Client: A phenylalanine on a strand stands out at this site, among proline-bearing loops and an alanine-rich helix. The target is a SnoaL-like domain-containing protein from Actinomycetes, possibly just one domain of it, and the binder is a nanobody.

Target sequence: MTTRTPTVLDRYIGLADRAVHEEAALQELLALFAPGATVRIGPEPVRGREAVAAFYRAHFAALADSRHYWNTTVLEDGTLRAEWAAAARTADGGLMTVAGVEHARVDADGLIADLHNTFTRPPG

Starting nanobody: QVQLVETGGGLVQPGGSLRLSCTASGFTFSKYSMNWVRQAPGKGLEWLSLIKADTSVISYADSVKGRFTISRDNAKNTLYLQMNSLQPDDTAVYFCARISLDISFGYLRPVHHWGQGTQVTVSS

Folding the sequences together gives this model.
């Protein structure tokens, strides 16, 4: 569901459900990242444009569908924070729910330089 | 045990065509997104194309768009890559790959299973 507060983190989360189904949405999502961005969703961070693209392409290809809800806050140091929750259907037909908190550090060009997720409800 | 076996490679003249096949066993092929990837001599892996289980999403790298066509036959557990207008820089080992999502240990992690590869050589 979209919000009316258009931080880059809102755009990132708002594209996720479309990126499961649309190559153009995946490309829009990838364009939100700085060239040297670090992304930490799972246990291992990925760094740089090529690795981030490979990660998200594989991530969205493994899903059949998803639906995210979220709220975003701008912290005092400019870091963006989102509390989010999602339901997803995996490619093998399973249904899972998951929730977490994401922090995004934004560079001078308005791009995500660092994205860090902590799960508050593990995928299951 | 997941197995992917690519066939259909060979030597072809510039401008020619080849059709690669990838036969899958050891898993329910019809539930998984599949990729084609190649590795040219002395180069890294290059993603080429993706097809989702229900064929709702088909995507291609810019380098092959319009020349290559990915398809699948779920009844035969087989993935295809039709390659037309082949050029010398298409020379590579071609791999198919299954994409799945590992949610073990409370993380979301895309995992690839690779075939053995088939050599395609484009030379006059």

How do they meet?

Consultant: Every structure here is predicted, and every verdict on binding is computed from those structures rather than measured. Numbering runs sequentially along each chain, not by an antibody scheme. The nanobody's CDR3 reaches from the target helix around A58 to the target's P43, F119 and P123. CDR1 meets target A61 and D92, while CDR2 lies by target V20, H21 and A61.

Client: The starting nanobody is our baseline, then. The first step is L101→V in CDR3, where leucine rests against target A62 and M96.

Consultant: That is expected to hurt. No reliable bound arrangement emerges, perhaps because valine is too short to span the helix and strand. L101 stays.

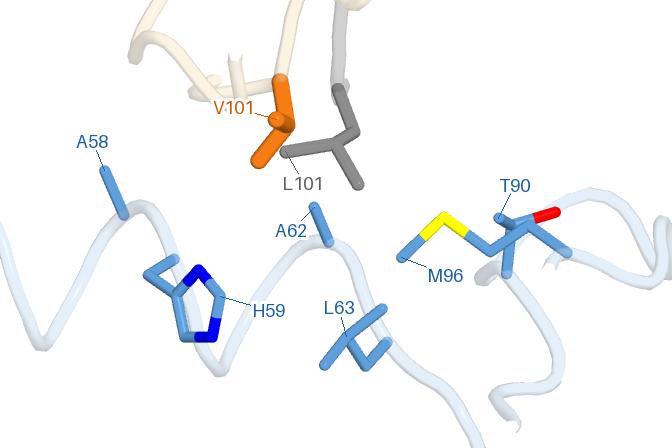
L101→V near target A62 and M96, with the old side chain gray, the new one orange and target residues blue. In every panel, a dashed line is a polar contact in that particular model; the text follows the consensus of the predictions, so the two can differ.

Client: What about Y107→W? This CDR3 tyrosine lies on the target loop at G42 and P43.

Consultant: Little change is expected. Tryptophan keeps target P43 but not G42, so its larger ring seems to find no extra grip in this setting. The baseline keeps tyrosine.

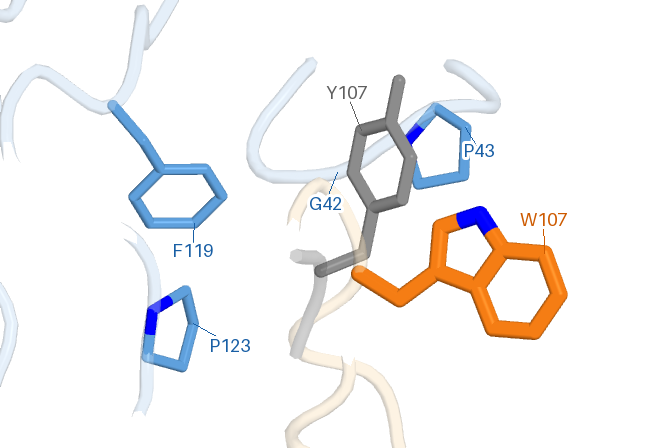
Y107→W beside target G42, P43 and F119.

Client: In CDR3, I99 sits against target A58, A61 and A62. How does I99→M fare?

Consultant: It is expected to hurt, so I99 remains. The complex becomes uncertain. A long, flexible methionine may fit this shallow alanine surface less snugly than branched isoleucine.

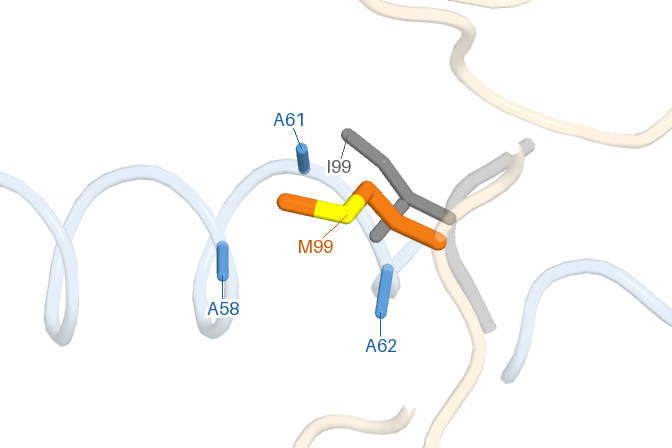
I99→M with target A58, A61 and A62.

Client: K31→R changes a CDR1 lysine that leans on target D92.

Consultant: This edit is expected to help, and it joins the baseline. Arginine touches target A91 as well as D92, and hydrogen bonds to the D92 backbone. Both side chains are positive, so the gain probably comes from arginine's reach and hydrogen-bonding geometry.

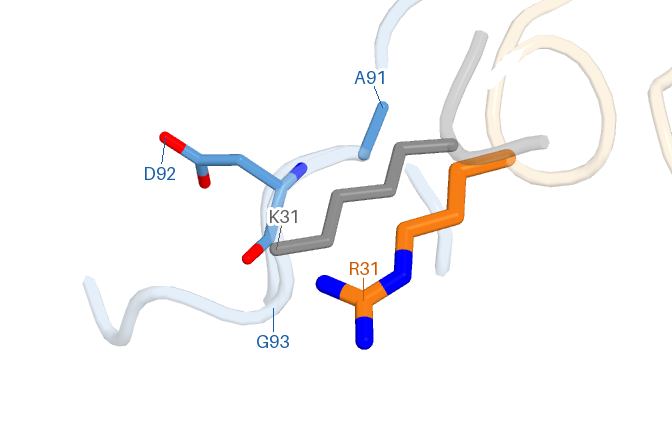
K31→R beside target A91, D92 and G93.

Client: G106 in CDR3 only grazes target F119, P122 and P123. What does G106→Y do?

Consultant: The predicted effect is neutral, and glycine stays. Tyrosine merely brushes target G42, P43 and F119, apparently burying little of its ring. A salt bridge also appears between binder R109 and target E44, without a net benefit.

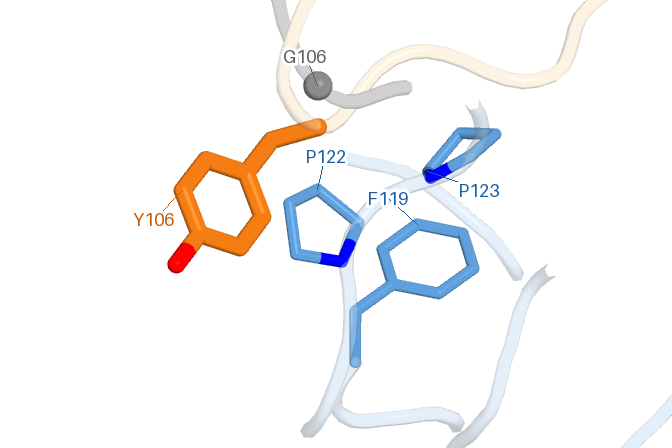
G106→Y near target F119, P122 and P123.

Client: And S100→G, at a CDR3 serine in faint contact with target A62?

Consultant: Expect it to hurt badly. The nanobody has no convincing placement, which so faint a contact cannot explain. Glycine might loosen the loop between binder I99 and L101. Serine is retained.

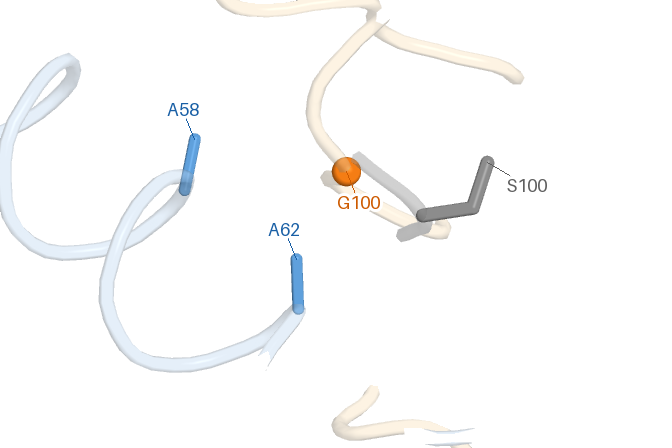
S100→G with target A58 and A62.

Client: In the current baseline, binder L101 touches target A62 and L63. What happens with L101→F?

Consultant: It is expected to hurt severely, leaving no dependable complex to inspect. With smaller valine also unfavorable, I infer a space that suits leucine's size and shape, and leucine stays.

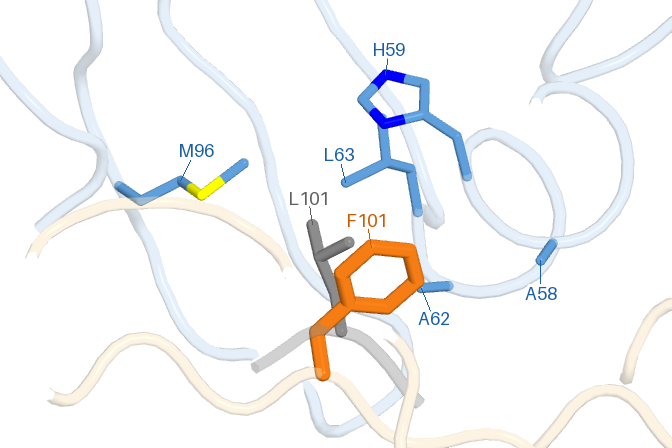
L101→F among target A62, L63 and M96.

Client: I103→F replaces a CDR3 isoleucine lying against target M96 and P123.

Consultant: This step is expected to hurt a great deal and is set aside. The binding geometry is unresolved, but a broad, rigid ring may crowd a spot that accommodates isoleucine.

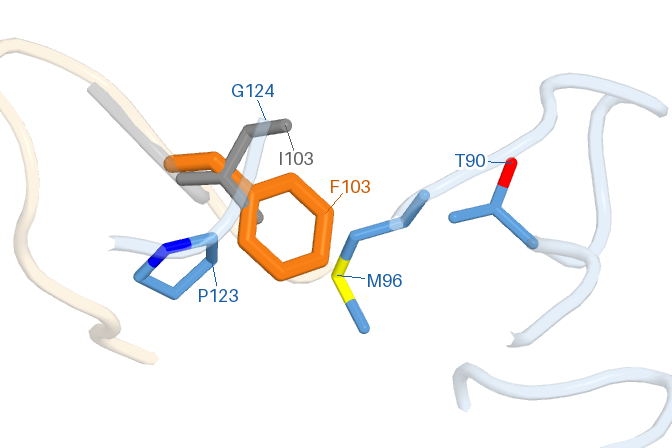
I103→F near target M96, P123 and G124.

Client: L108 in CDR3 contacts target M96, F119 and P123. How about L108→I?

Consultant: It should neither help nor hurt. Isoleucine keeps those partners and adds target H59, while binder K52 picks up target A61. The isomers seem to serve this hydrophobic patch about equally, despite the added contacts. The baseline is unchanged.

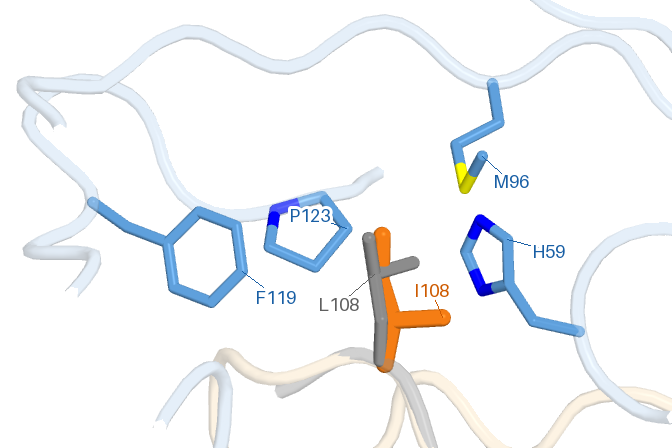
L108→I with target H59, M96, F119 and P123.

Client: Back at binder S100, which just skims target A62, what does S100→T bring?

Consultant: Threonine is expected to hurt sharply, and it yields no trustworthy placement. It preserves the hydroxyl but adds a methyl group near the backbone. Since glycine also fares poorly, the loop's shape may depend on serine, which stays.

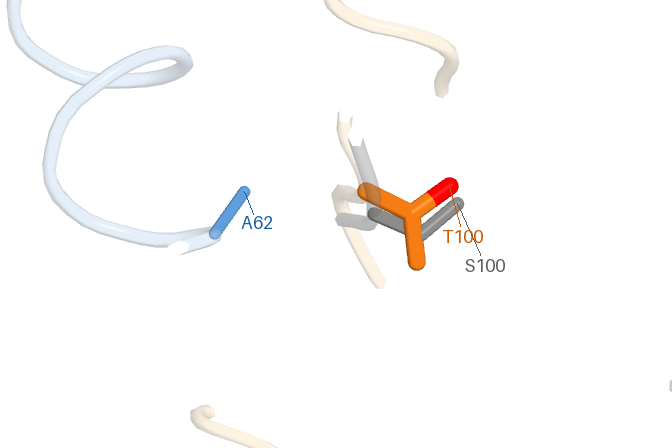
S100→T beside target A62.

Client: Over in CDR2, S59 rests on target E23. What is the prediction for S59→Y?

Consultant: It is expected to hurt considerably, so the serine is kept. There are no reliable new contacts to read. Tyrosine could simply be too bulky beside target E23 and R57.

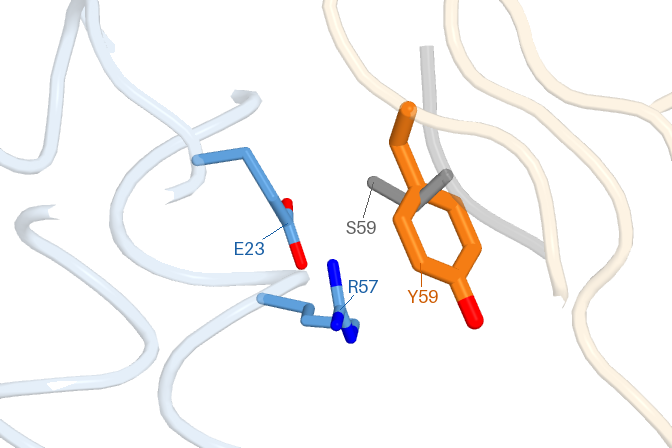
S59→Y near target E23 and R57.

Client: G106→D puts an acid where the binder's glycine lightly brushes target F119, P122 and P123.

Consultant: That is expected to hurt greatly, with no settled binding mode. Tyrosine is tolerated here, so merely having a side chain is unlikely to be the trouble. Placing a charge beside nonpolar residues is a more plausible cost. G106 remains.

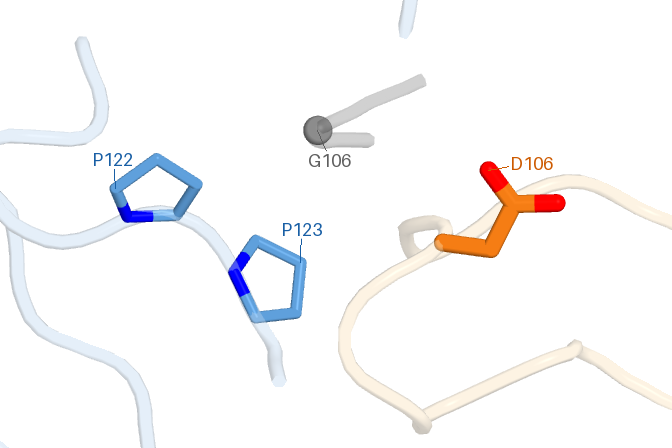
G106→D laid onto the baseline's pose, near target P122 and P123.

Client: S33 in CDR1 sits against target A61 and hydrogen bonds to its backbone. What follows from S33→I?

Consultant: The edit is expected to hurt heavily and is dropped. No credible complex forms in the prediction. Isoleucine has no hydroxyl for that bond, and its bulk probably obstructs a close approach to the helix.

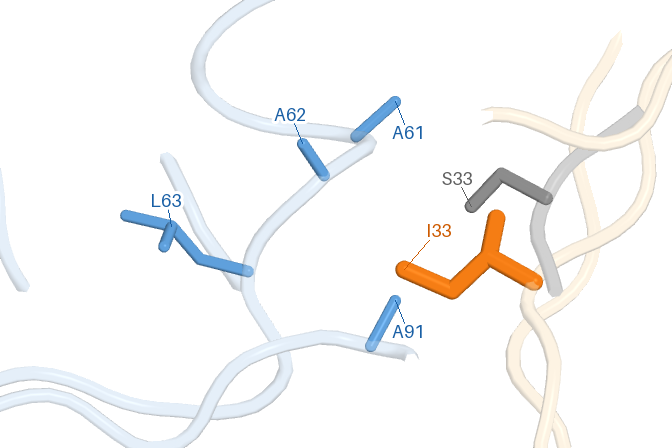
S33→I with target A61, A62 and L63.

Client: What of L108→P, at the binder leucine touching target M96, F119 and P123?

Consultant: Proline is expected to help, and it enters the baseline alongside R31. It keeps target F119 and P123 and trades M96 for H59, while binder Y107 gains target F119. Some contacts disappear: binder L50 with target R57, binder L101 with target L63, and binder P110 with target F55. Proline restricts the backbone, so it may hold CDR3 in a shape that outweighs those losses.

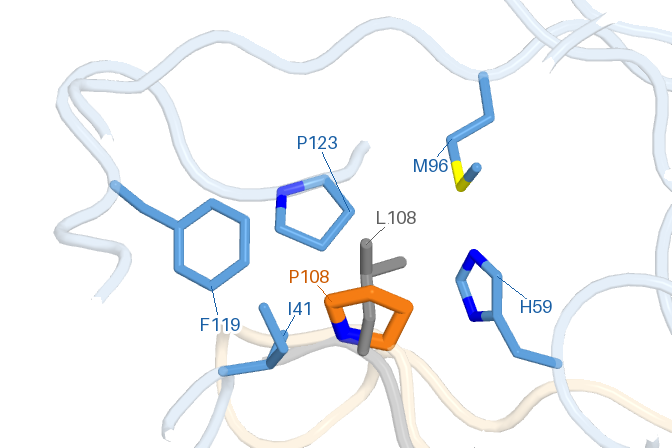
L108→P among target H59, M96, F119 and P123.

Client: Binder Y107 now lies against target G42, P43 and F119. How does Y107→N compare?

Consultant: It is expected to hurt substantially, and the nanobody's position becomes doubtful. Small, polar asparagine presumably cannot replace an aromatic face spread over this patch. The baseline holds.

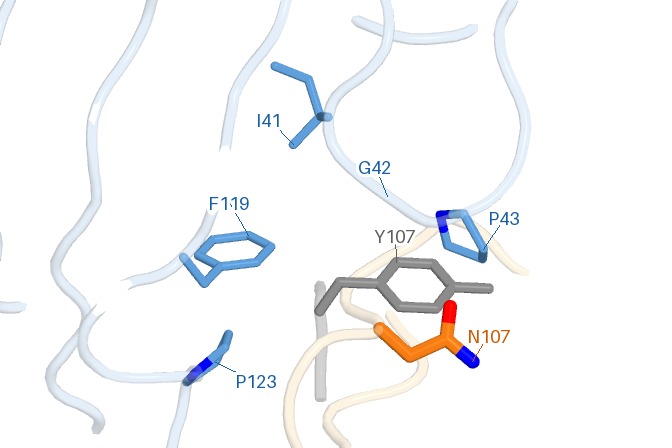
Y107→N beside target G42, P43 and F119.

Client: S33→E changes the binder serine that touches target A61 and bonds to its backbone.

Consultant: Expect glutamate to hurt badly, with no clear bound arrangement. It is longer and, when charged, cannot donate a hydrogen bond from its side chain. Together with isoleucine, it suggests a need for a small hydroxyl-bearing residue, so S33 stays.

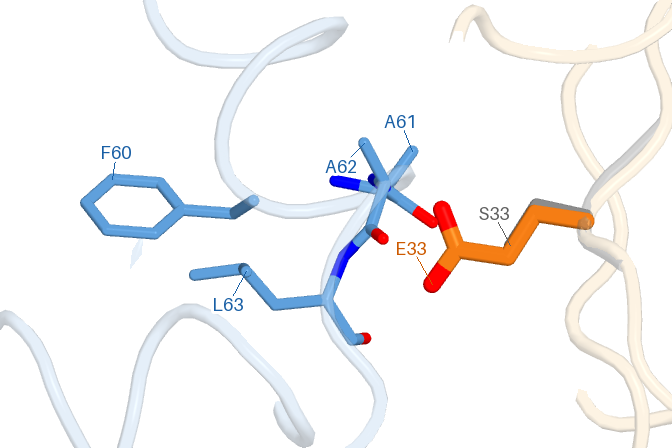
S33→E laid onto the baseline's pose, near target F60, A61 and A62.

Client: What does Y107→W do on this baseline, where the tyrosine contacts target G42, P43 and F119?

Consultant: Here it is expected to help, and it is carried forward. Tryptophan retains those partners and reaches target I41 and F55, while binder P110 regains F55. The same edit is neutral in the starting nanobody. Neighboring P108 plausibly positions the larger ring, although the two backgrounds also differ at binder position 31.

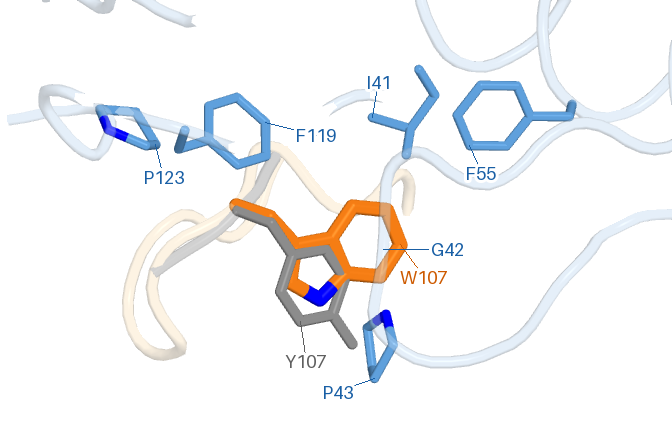
Y107→W with target I41, G42, P43, F55 and F119.

Client: S56 in CDR2 makes only glancing contact with target H21. And S56→R?

Consultant: No real difference is expected, so serine stays. Arginine finds no consistent partner on the target and may face solvent. Elsewhere, binder L50 regains target R57, but binder R31 loses its packing against target D92, and binder S59 its hydrogen bond to target R57.

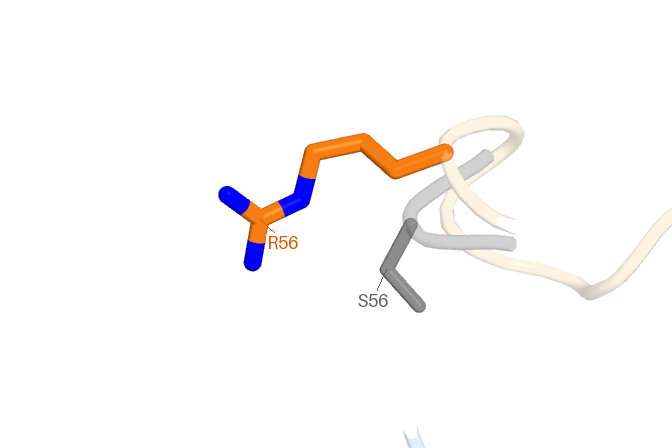
S56→R, with no target residue close enough to be drawn.

Client: Which design ranks highest overall?

Consultant: The one combining K31→R, L108→P and Y107→W. It is predicted to bind far better than the start, though confidence in its modelled interface is moderate.

Its sequence: QVQLVETGGGLVQPGGSLRLSCTASGFTFSRYSMNWVRQAPGKGLEWLSLIKADTSVISYADSVKGRFTISRDNAKNTLYLQMNSLQPDDTAVYFCARISLDISFGWPRPVHHWGQGTQVTVSS

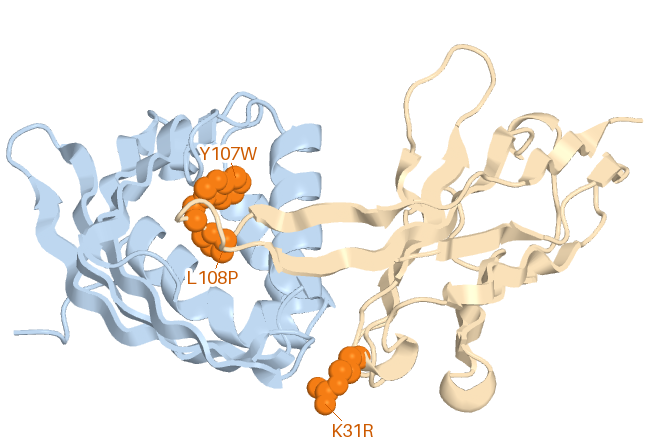
The whole final complex, with the target pale blue, the binder pale orange and the side chains from K31→R, Y107→W and L108→P as orange spheres.

Client: So what does this target want from a binder?

Consultant: The predictions favor closely fitted hydrophobic side chains in CDR3. Binder I99 and L101 cover the alanines of the target helix, I103 meets target P123, and P110 lies against target F55, A58 and H59. A large aromatic at binder position 107, preferably tryptophan with proline at 108, covers the target patch around I41, P43, F55 and F119.

They also favor hydrogen bonds to the target's backbone: from a small serine at binder position 33 to A61, and from binder K52, which no edit tests, to V20, F60 and L63. Arginine is preferred to lysine at binder position 31, beside target D92.

On the binder, the predictions argue against reshaping the aliphatic side chains at 99, 101 and 103, replacing serine at 33 or 100, or placing a bulky ring at 59, an acid at 106 or a small polar residue at 107. Positions 56 and 106 can accept a larger side chain, arginine and tyrosine respectively, but with no expected gain.